# A two-helix minibinder against a hemin receptor

A surface that mixes greasy and charged side chains poses a double problem: a binder must cover the nonpolar patches without stripping water from polar groups that it cannot pair. The target here, a hemin receptor from Alphaproteobacteria, presented such a surface, mostly on helices.

Target sequence: MTEHSMTPEETRCVQTTLAILQKKADRATAVFYERLFTRNPELRQLFLGDIREQGQKLMAMLRMIAKTADSLHAIAPAIENLGIQHVRFHVKPTDYTAFGEALLEMLALELGPDFTPEARNAWNQLYGEIANLMKEAGKDVVR

The starting binder, 63 residues in two helices: SEEEEEKKERIRALYMNLLFRVLYMAAEPYERNDGDLDPEEISEILQRAINRVRRYFEKILSQ

Backbone model:
Amino acid sequence: MTEHSMTPEETRCVQTTLAILQKKADRATAVFYERLFTRNPELRQLFLGDIREQGQKLMAMLRMIAKTADSLHAIAPAIENLGIQHVRFHVKPTDYTAFGEALLEMLALELGPDFTPEARNAWNQLYGEIANLMKEAGKDVVR
Amino acid sequence: SEEEEEKKERIRALYMNLLFRVLYMAAEPYERNDGDLDPEEISEILQRAINRVRRYFEKILSQ
Repeated sequence: MTEHSMTPEETRCVQTTLAILQKKADRATAVFYERLFTRNPELRQLFLGDIREQGQKLMAMLRMIAKTADSLHAIAPAIENLGIQHVRFHVKPTDYTAFGEALLEMLALELGPDFTPEARNAWNQLYGEIANLMKEAGKDVVR
Repeated sequence: SEEEEEKKERIRALYMNLLFRVLYMAAEPYERNDGDLDPEEISEILQRAINRVRRYFEKILSQ
């Protein structure tokens, strides 16, 4: 399996676009969850709550992940642990796809012209690497 | 069976909801330090959050 690292330019793209997104945190969060629930309607009732609070927390999590984008190896044990728990608690491969699509769709809508092909590729690479680490860690888990 | 699949879907939904909430709480120490945590500290924060969710659901599943 070939390991991929985020390039400095990819890391910068993620961090720069996230700074723009933070100015729209409440709206970005609403768009993200609406897209996610379109594909996973069973989750809609479980994510009820104050959308402003959810937005600030989502942005904080994204900032923390973006901080480690060029050093994912340092958080790989946590990511792998997460992948194992996902299989144990019945998260499906289609859930990874739904999350990734919701993320990219939200970025496209909220960033508009700032969501360049380069930015899209950078975010897709980041999510893909995280999802791949999770899937690999969970592939042999007995449910 | 249909009953077993419904139970799995409910466990999945509860797990994802709790996981998001706990992971969001894990970001609070990062934000409190103005993002001045190194990757090892970030890894420890994430691990504690994930293990908290794991222990909760292991207890539920053992009942």

All structures and binding effects were model predictions, and experiments might show otherwise. Each mutant was built on the current lead, initially the starting design, and compared with it.

## Where the binder's helices meet

The first mutant changed A to D at position 27, where the helix 1 alanine had rested on target A60. The substitution was predicted to reduce affinity greatly. The aspartate found no stable partner, and the salt bridge from binder E31 to target R63 disappeared. An unpaired charge was probably costly where a methyl group had met a nonpolar neighbour.

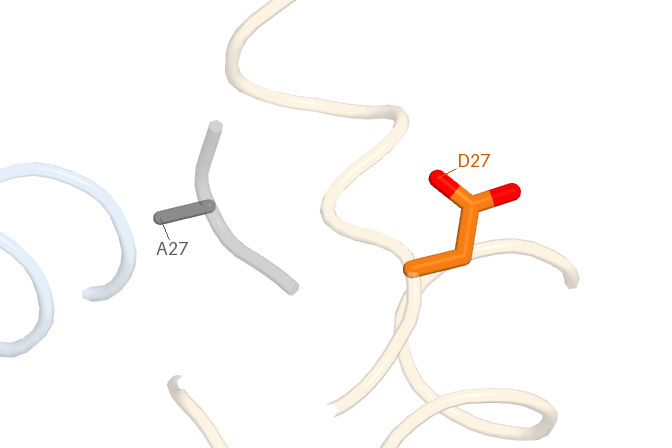
A to D at position 27, with the old binder overlaid on the new pose and no target residue near enough to draw; close-ups show old side chains gray, new ones orange and target residues blue. Each close-up shows one of several predicted models, with close polar atoms joined by dashes; the text counts only contacts that most of the models share.

The next mutant combined E to K at position 31 with S to N at position 43. The glutamate had touched target A60 and paired with R63; the serine, on helix 2, had touched target I75 and hydrogen-bonded to the backbone of A74. The computed verdict was a gain, and this became the current lead. The lysine only grazed target Q56, while the asparagine lay against I75 and P77 and bonded to the backbone of A78. The longer amide may have fitted better, though neither change was tested alone.

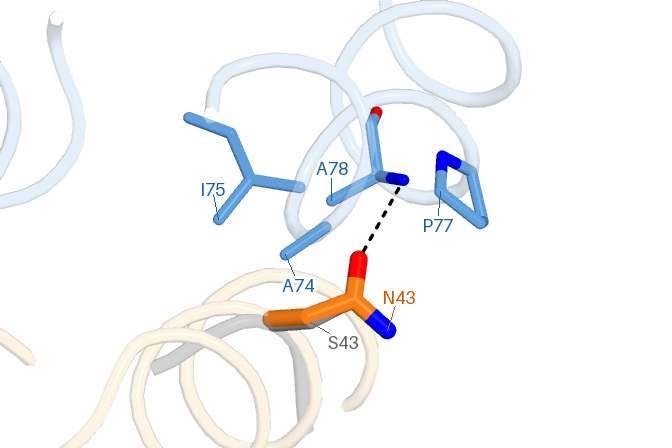
S to N at position 43, with target A74, I75, P77 and A78.

## The middle of the binding face

Binder L23 had leaned on target M61 before a change of L to F at position 23. The variant showed reduced predicted binding. The ring kept M61 and also reached target L82, so the contacts did not explain the loss; crowding was one possibility.

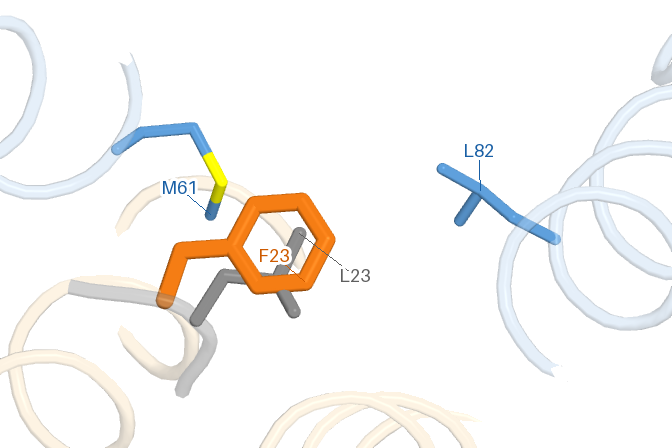
L to F at position 23, with target M61 and L82.

On helix 2, Q to N at position 47 accompanied I to L at position 50. The glutamine had touched target A78 and hydrogen-bonded to N81, and the isoleucine had covered A78, N81 and L82. Modelled binding decreased. These contacts all survived, and the leucine's backbone added a bond to target Q85, although binder P39 left target T68. No clear cause emerged.

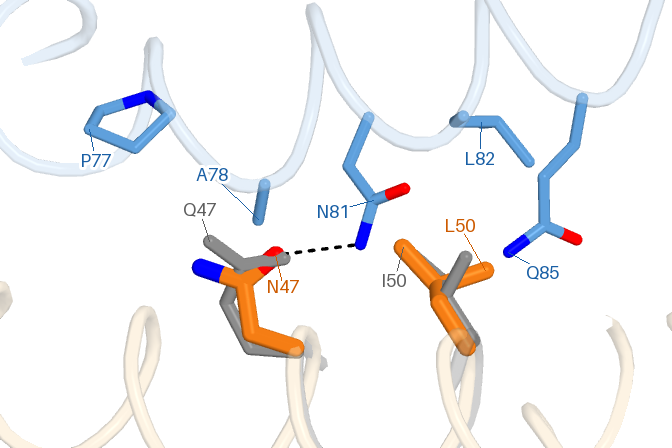
Q to N at position 47 and I to L at position 50, with target P77, A78, N81, L82 and Q85.

The leucine beside target M61 was also changed from L to A at position 23. Within the binder, this change left predicted affinity about the same, and the lead was retained. Alanine still met M61 and also touched target K57. The position apparently tolerated less bulk more readily than an aromatic ring.

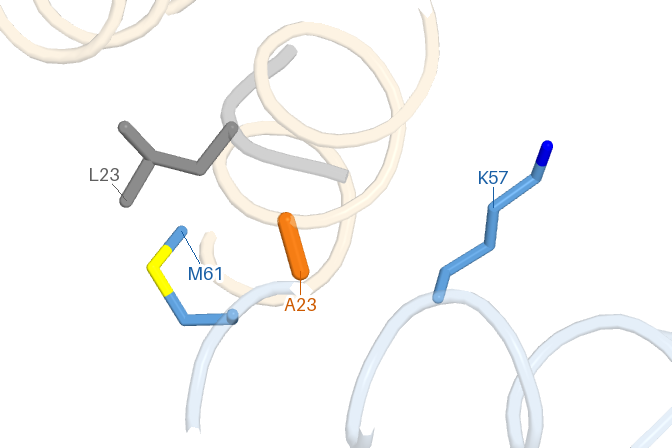
L to A at position 23, with target K57 and M61.

One turn earlier, L to H at position 19 replaced a side chain that had lain against target L82. The substitution was predicted to weaken binding. Histidine made no persistent contact, and binder F20 lost touch with target F47. A polar imidazole was probably a poor partner for the target's leucine.

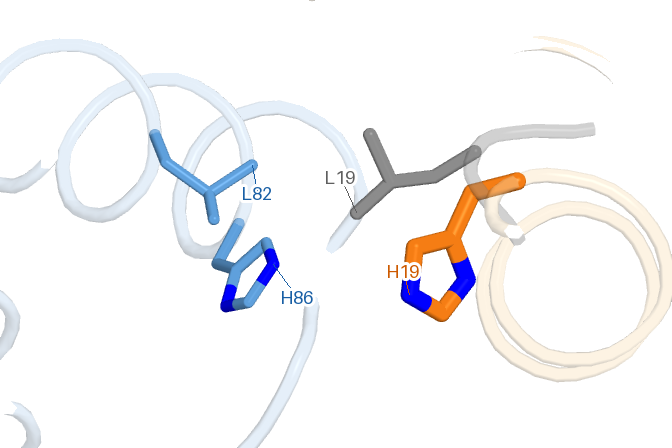
L to H at position 19, with target L82 and H86.

Next came F to M at position 20, whose ring had contacted target F47 and F99. The computed verdict was neutral, so phenylalanine stayed. Methionine retained only F47, suggesting that a flexible nonpolar chain could serve and that the F99 contact was dispensable.

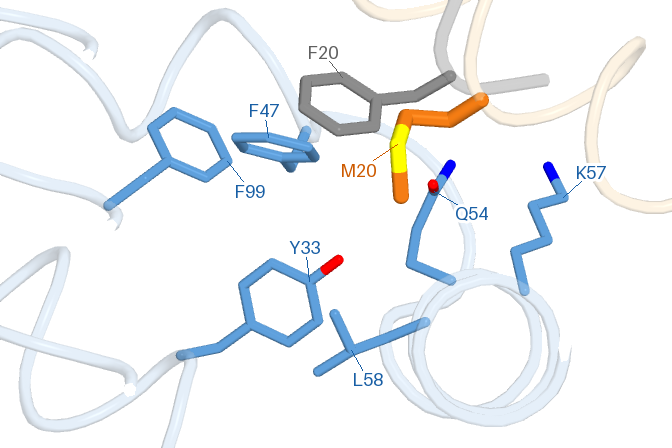
F to M at position 20, with target Y33, F47, Q54, K57, L58 and F99.

## The flanks of the site

On helix 2, N to K at position 51 was paired with R to N at position 54. The original asparagine had hydrogen-bonded to target N81; the arginine had lain against target Q85, near the like charge of R88. The variant bound less well in the prediction. Binder N54 gained a bond to Q85, but K51 had no lasting partner. Losing the N81 bond may have outweighed relief from charge repulsion, though the effects could not be separated.

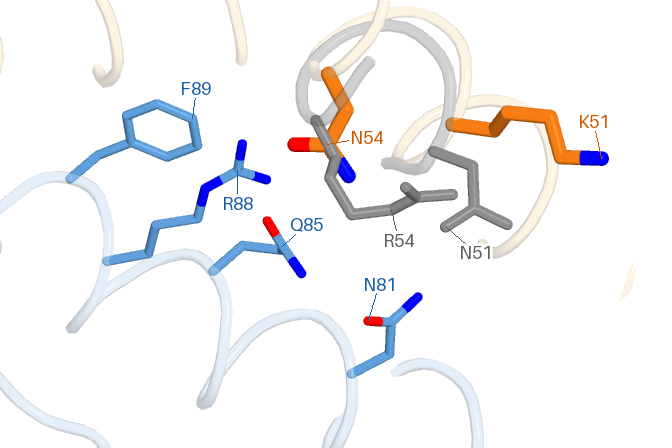
N to K at position 51 and R to N at position 54, with target N81, Q85, R88 and F89.

Early in helix 1, E to D at position 9 came with A to I at position 13. The glutamate had formed a salt bridge with target K92, and the alanine had brushed L46. There was essentially no change in computed binding, and neither replacement was kept. Aspartate preserved the bridge and isoleucine met target Q45, so this edge seemed accommodating.

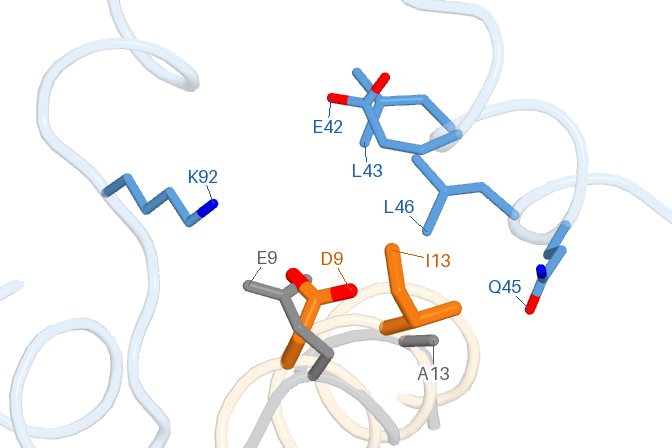
E to D at position 9 and A to I at position 13, with target E42, L43, Q45, L46 and K92.

Another mutant joined Y to I at position 30 with I to F at position 50. The tyrosine had rested on target M64, and the isoleucine on A78, N81 and L82. Together, the changes lowered the binder's predicted affinity. Binder I30 touched target M64 and K67, while F50 gave up N81 and made a backbone bond to Q85. Binder K31 also approached target R63, so repulsion may have contributed alongside altered fit.

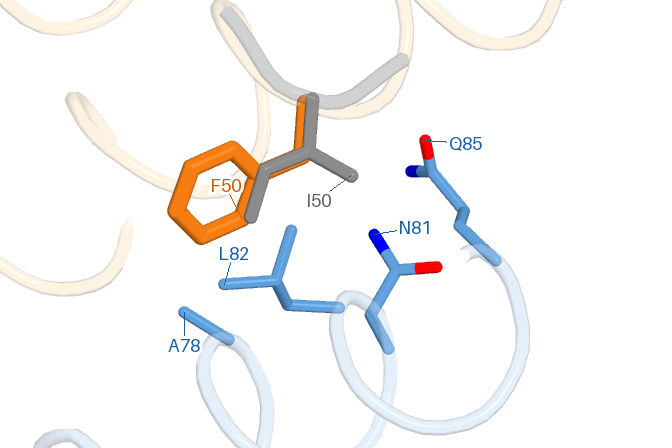
I to F at position 50, with target A78, N81, L82 and Q85.

Y to E at position 15 was tested with E to D at position 58. The tyrosine had spanned target Q85, H86, F89 and V91, hydrogen-bonding to H86, and the glutamate had paired with R88. The substitutions were predicted to reduce affinity sharply. Binder D58 kept its bridge, but E15 touched only V91, and binder K8, E9 and I11 each lost a contact. Exchanging a broad ring for a charge was the likelier cause, although it was not isolated.

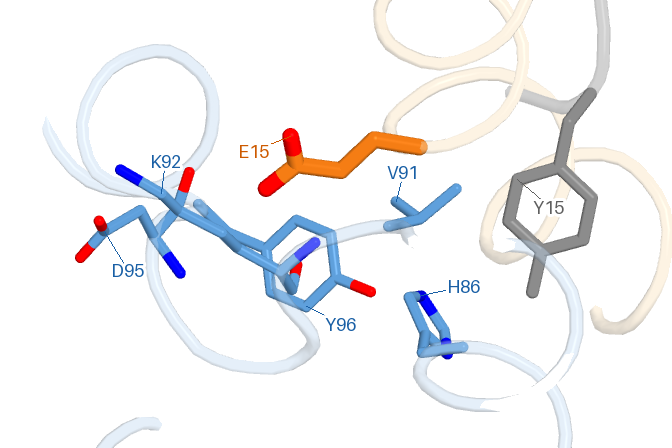
Y to E at position 15, with the old binder overlaid on the new pose and target H86, V91, K92, D95 and Y96 drawn.

## The patches around target M64, H86 and F47

Near the start of helix 2, I to L at position 42 altered a residue that had touched target M64, K67, T68 and I75. The modelled verdict was a gain, making this the current lead. Leucine contacted only M64 and I75, while binder Y15 and N17 gained bonds to the backbone of target H86 and Q45, respectively. Moving the branch away from the main chain may have suited the helix and seated the binder better.

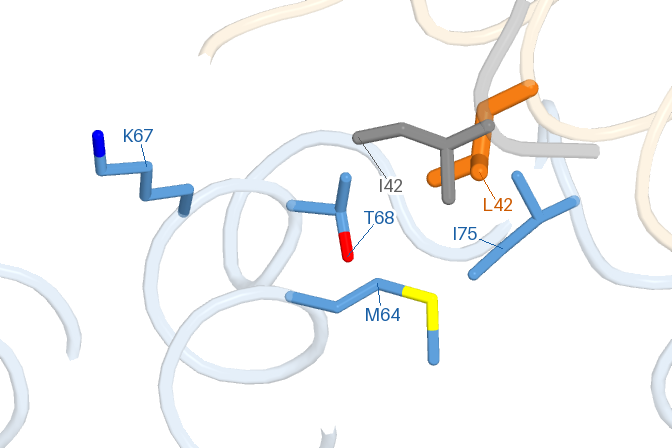
I to L at position 42, with target M64, K67, T68 and I75.

Two binder tyrosines were then changed together, Y to P at position 15 and Y to L at position 30. The first had covered target Q85, H86, F89 and V91 and bonded to H86; the second now lay along R63, M64 and K67, with a backbone bond to R63. The variant showed greatly reduced predicted binding. Proline kept only F89 and V91, and leucine only M64. Lost ring surface and hydrogen bonds could both have mattered, as could proline's tendency to disrupt a helix.

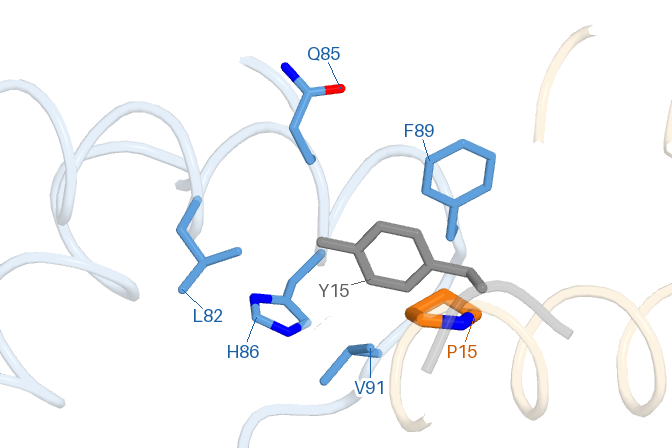
Y to P at position 15, with target L82, Q85, H86, F89 and V91.

L to Q at position 42 replaced the leucine lying against target M64 and I75. The computed effect on binding was a decrease. Glutamine reached the same pair, but binder N17 lost bonds to the backbone of target Q45 and L48. An amide probably paid to shed water between two greasy neighbours, where leucine's shape and nonpolar character both seemed useful.

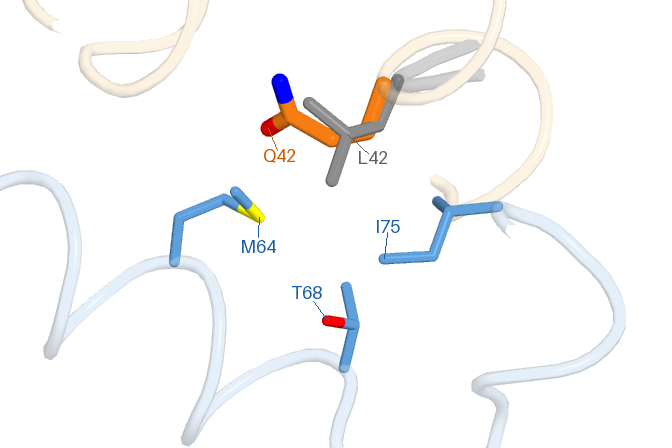
L to Q at position 42, with target M64, T68 and I75.

Y to T at position 30 was combined with Q to I at position 47. The tyrosine had covered target R63, M64 and K67, and the glutamine had touched A78 and bonded to N81. These changes decreased the binder's expected affinity. Threonine scarcely reached K67, and isoleucine touched P77 and A78 but could not hydrogen-bond through its side chain. Either loss might have been responsible.

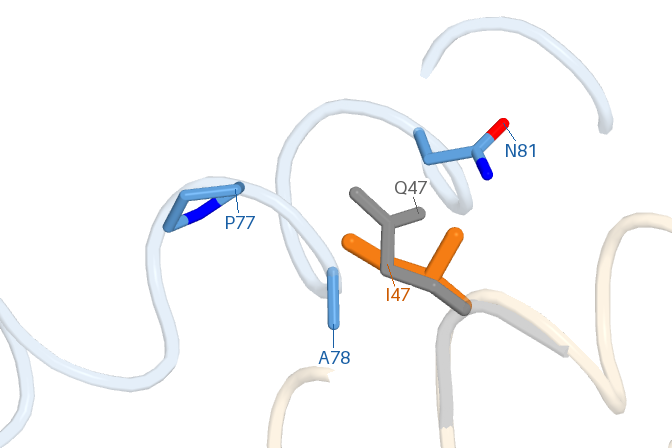
Q to I at position 47, with target P77, A78 and N81.

F to W at position 20 enlarged a ring that, in the current lead, sat among target F47, Q54, K57 and L58. The substitution was predicted to be about neutral and was not adopted. Tryptophan hydrogen-bonded to target Y33 and Q54 and contacted F47, K57, L58, M61 and F99. As with methionine, the result suggested a forgiving pocket, where extra contacts brought no clear advantage.

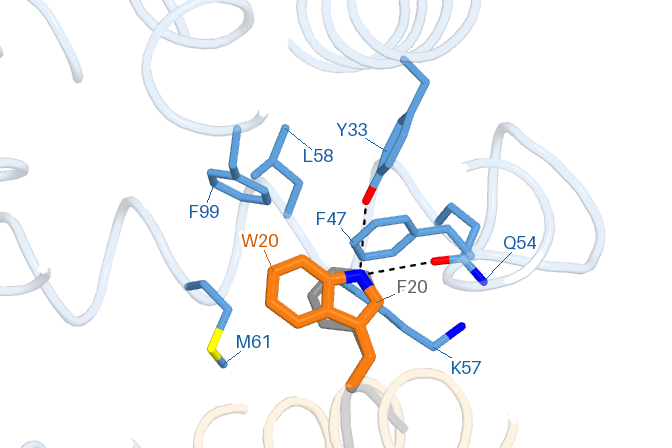
F to W at position 20, with target Y33, F47, Q54, K57, L58, M61 and F99.

## The interface as a whole

The best design carried E to K at position 31, I to L at position 42 and S to N at position 43. It was predicted to bind better than the start, with a confidently modelled interface.

Its sequence: SEEEEEKKERIRALYMNLLFRVLYMAAEPYKRNDGDLDPEELNEILQRAINRVRRYFEKILSQ

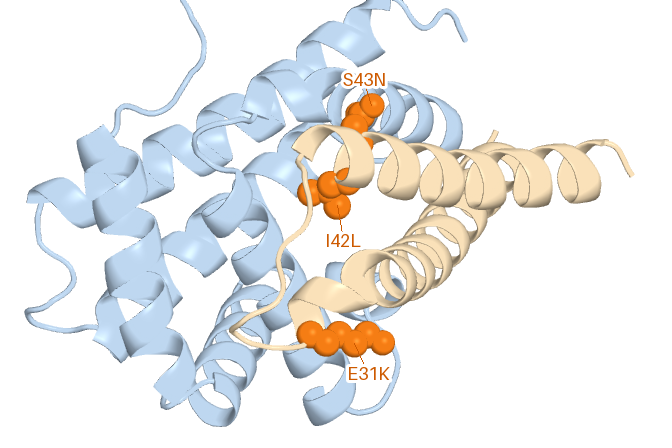
The final complex, with the target pale blue, the binder pale orange and side chains that differed from the start as orange spheres.

The predictions favored nonpolar side chains at the centre of the binder's face: L42 against target M64 and I75, L19 against L82, and a small A27 near A60. Binder position 23 accepted leucine or alanine, while position 20 accepted phenylalanine, methionine or tryptophan.

Evidence from paired changes, and therefore less certain, favored the binder's Y15 across target H86, F89 and V91, Y30 along R63 to K67, and I50 over A78 and L82. It also supported K31 together with N43, and the amides Q47 and N51 facing target N81. Binder acids at positions 9 and 58 remained paired with target K92 and R88.

The changes to avoid, by these predictions, were a polar side chain at binder position 19 or 42 and phenylalanine at 23. The largest predicted losses came with aspartate at 27 and with the mutants that replaced Y15 by a charge or a proline.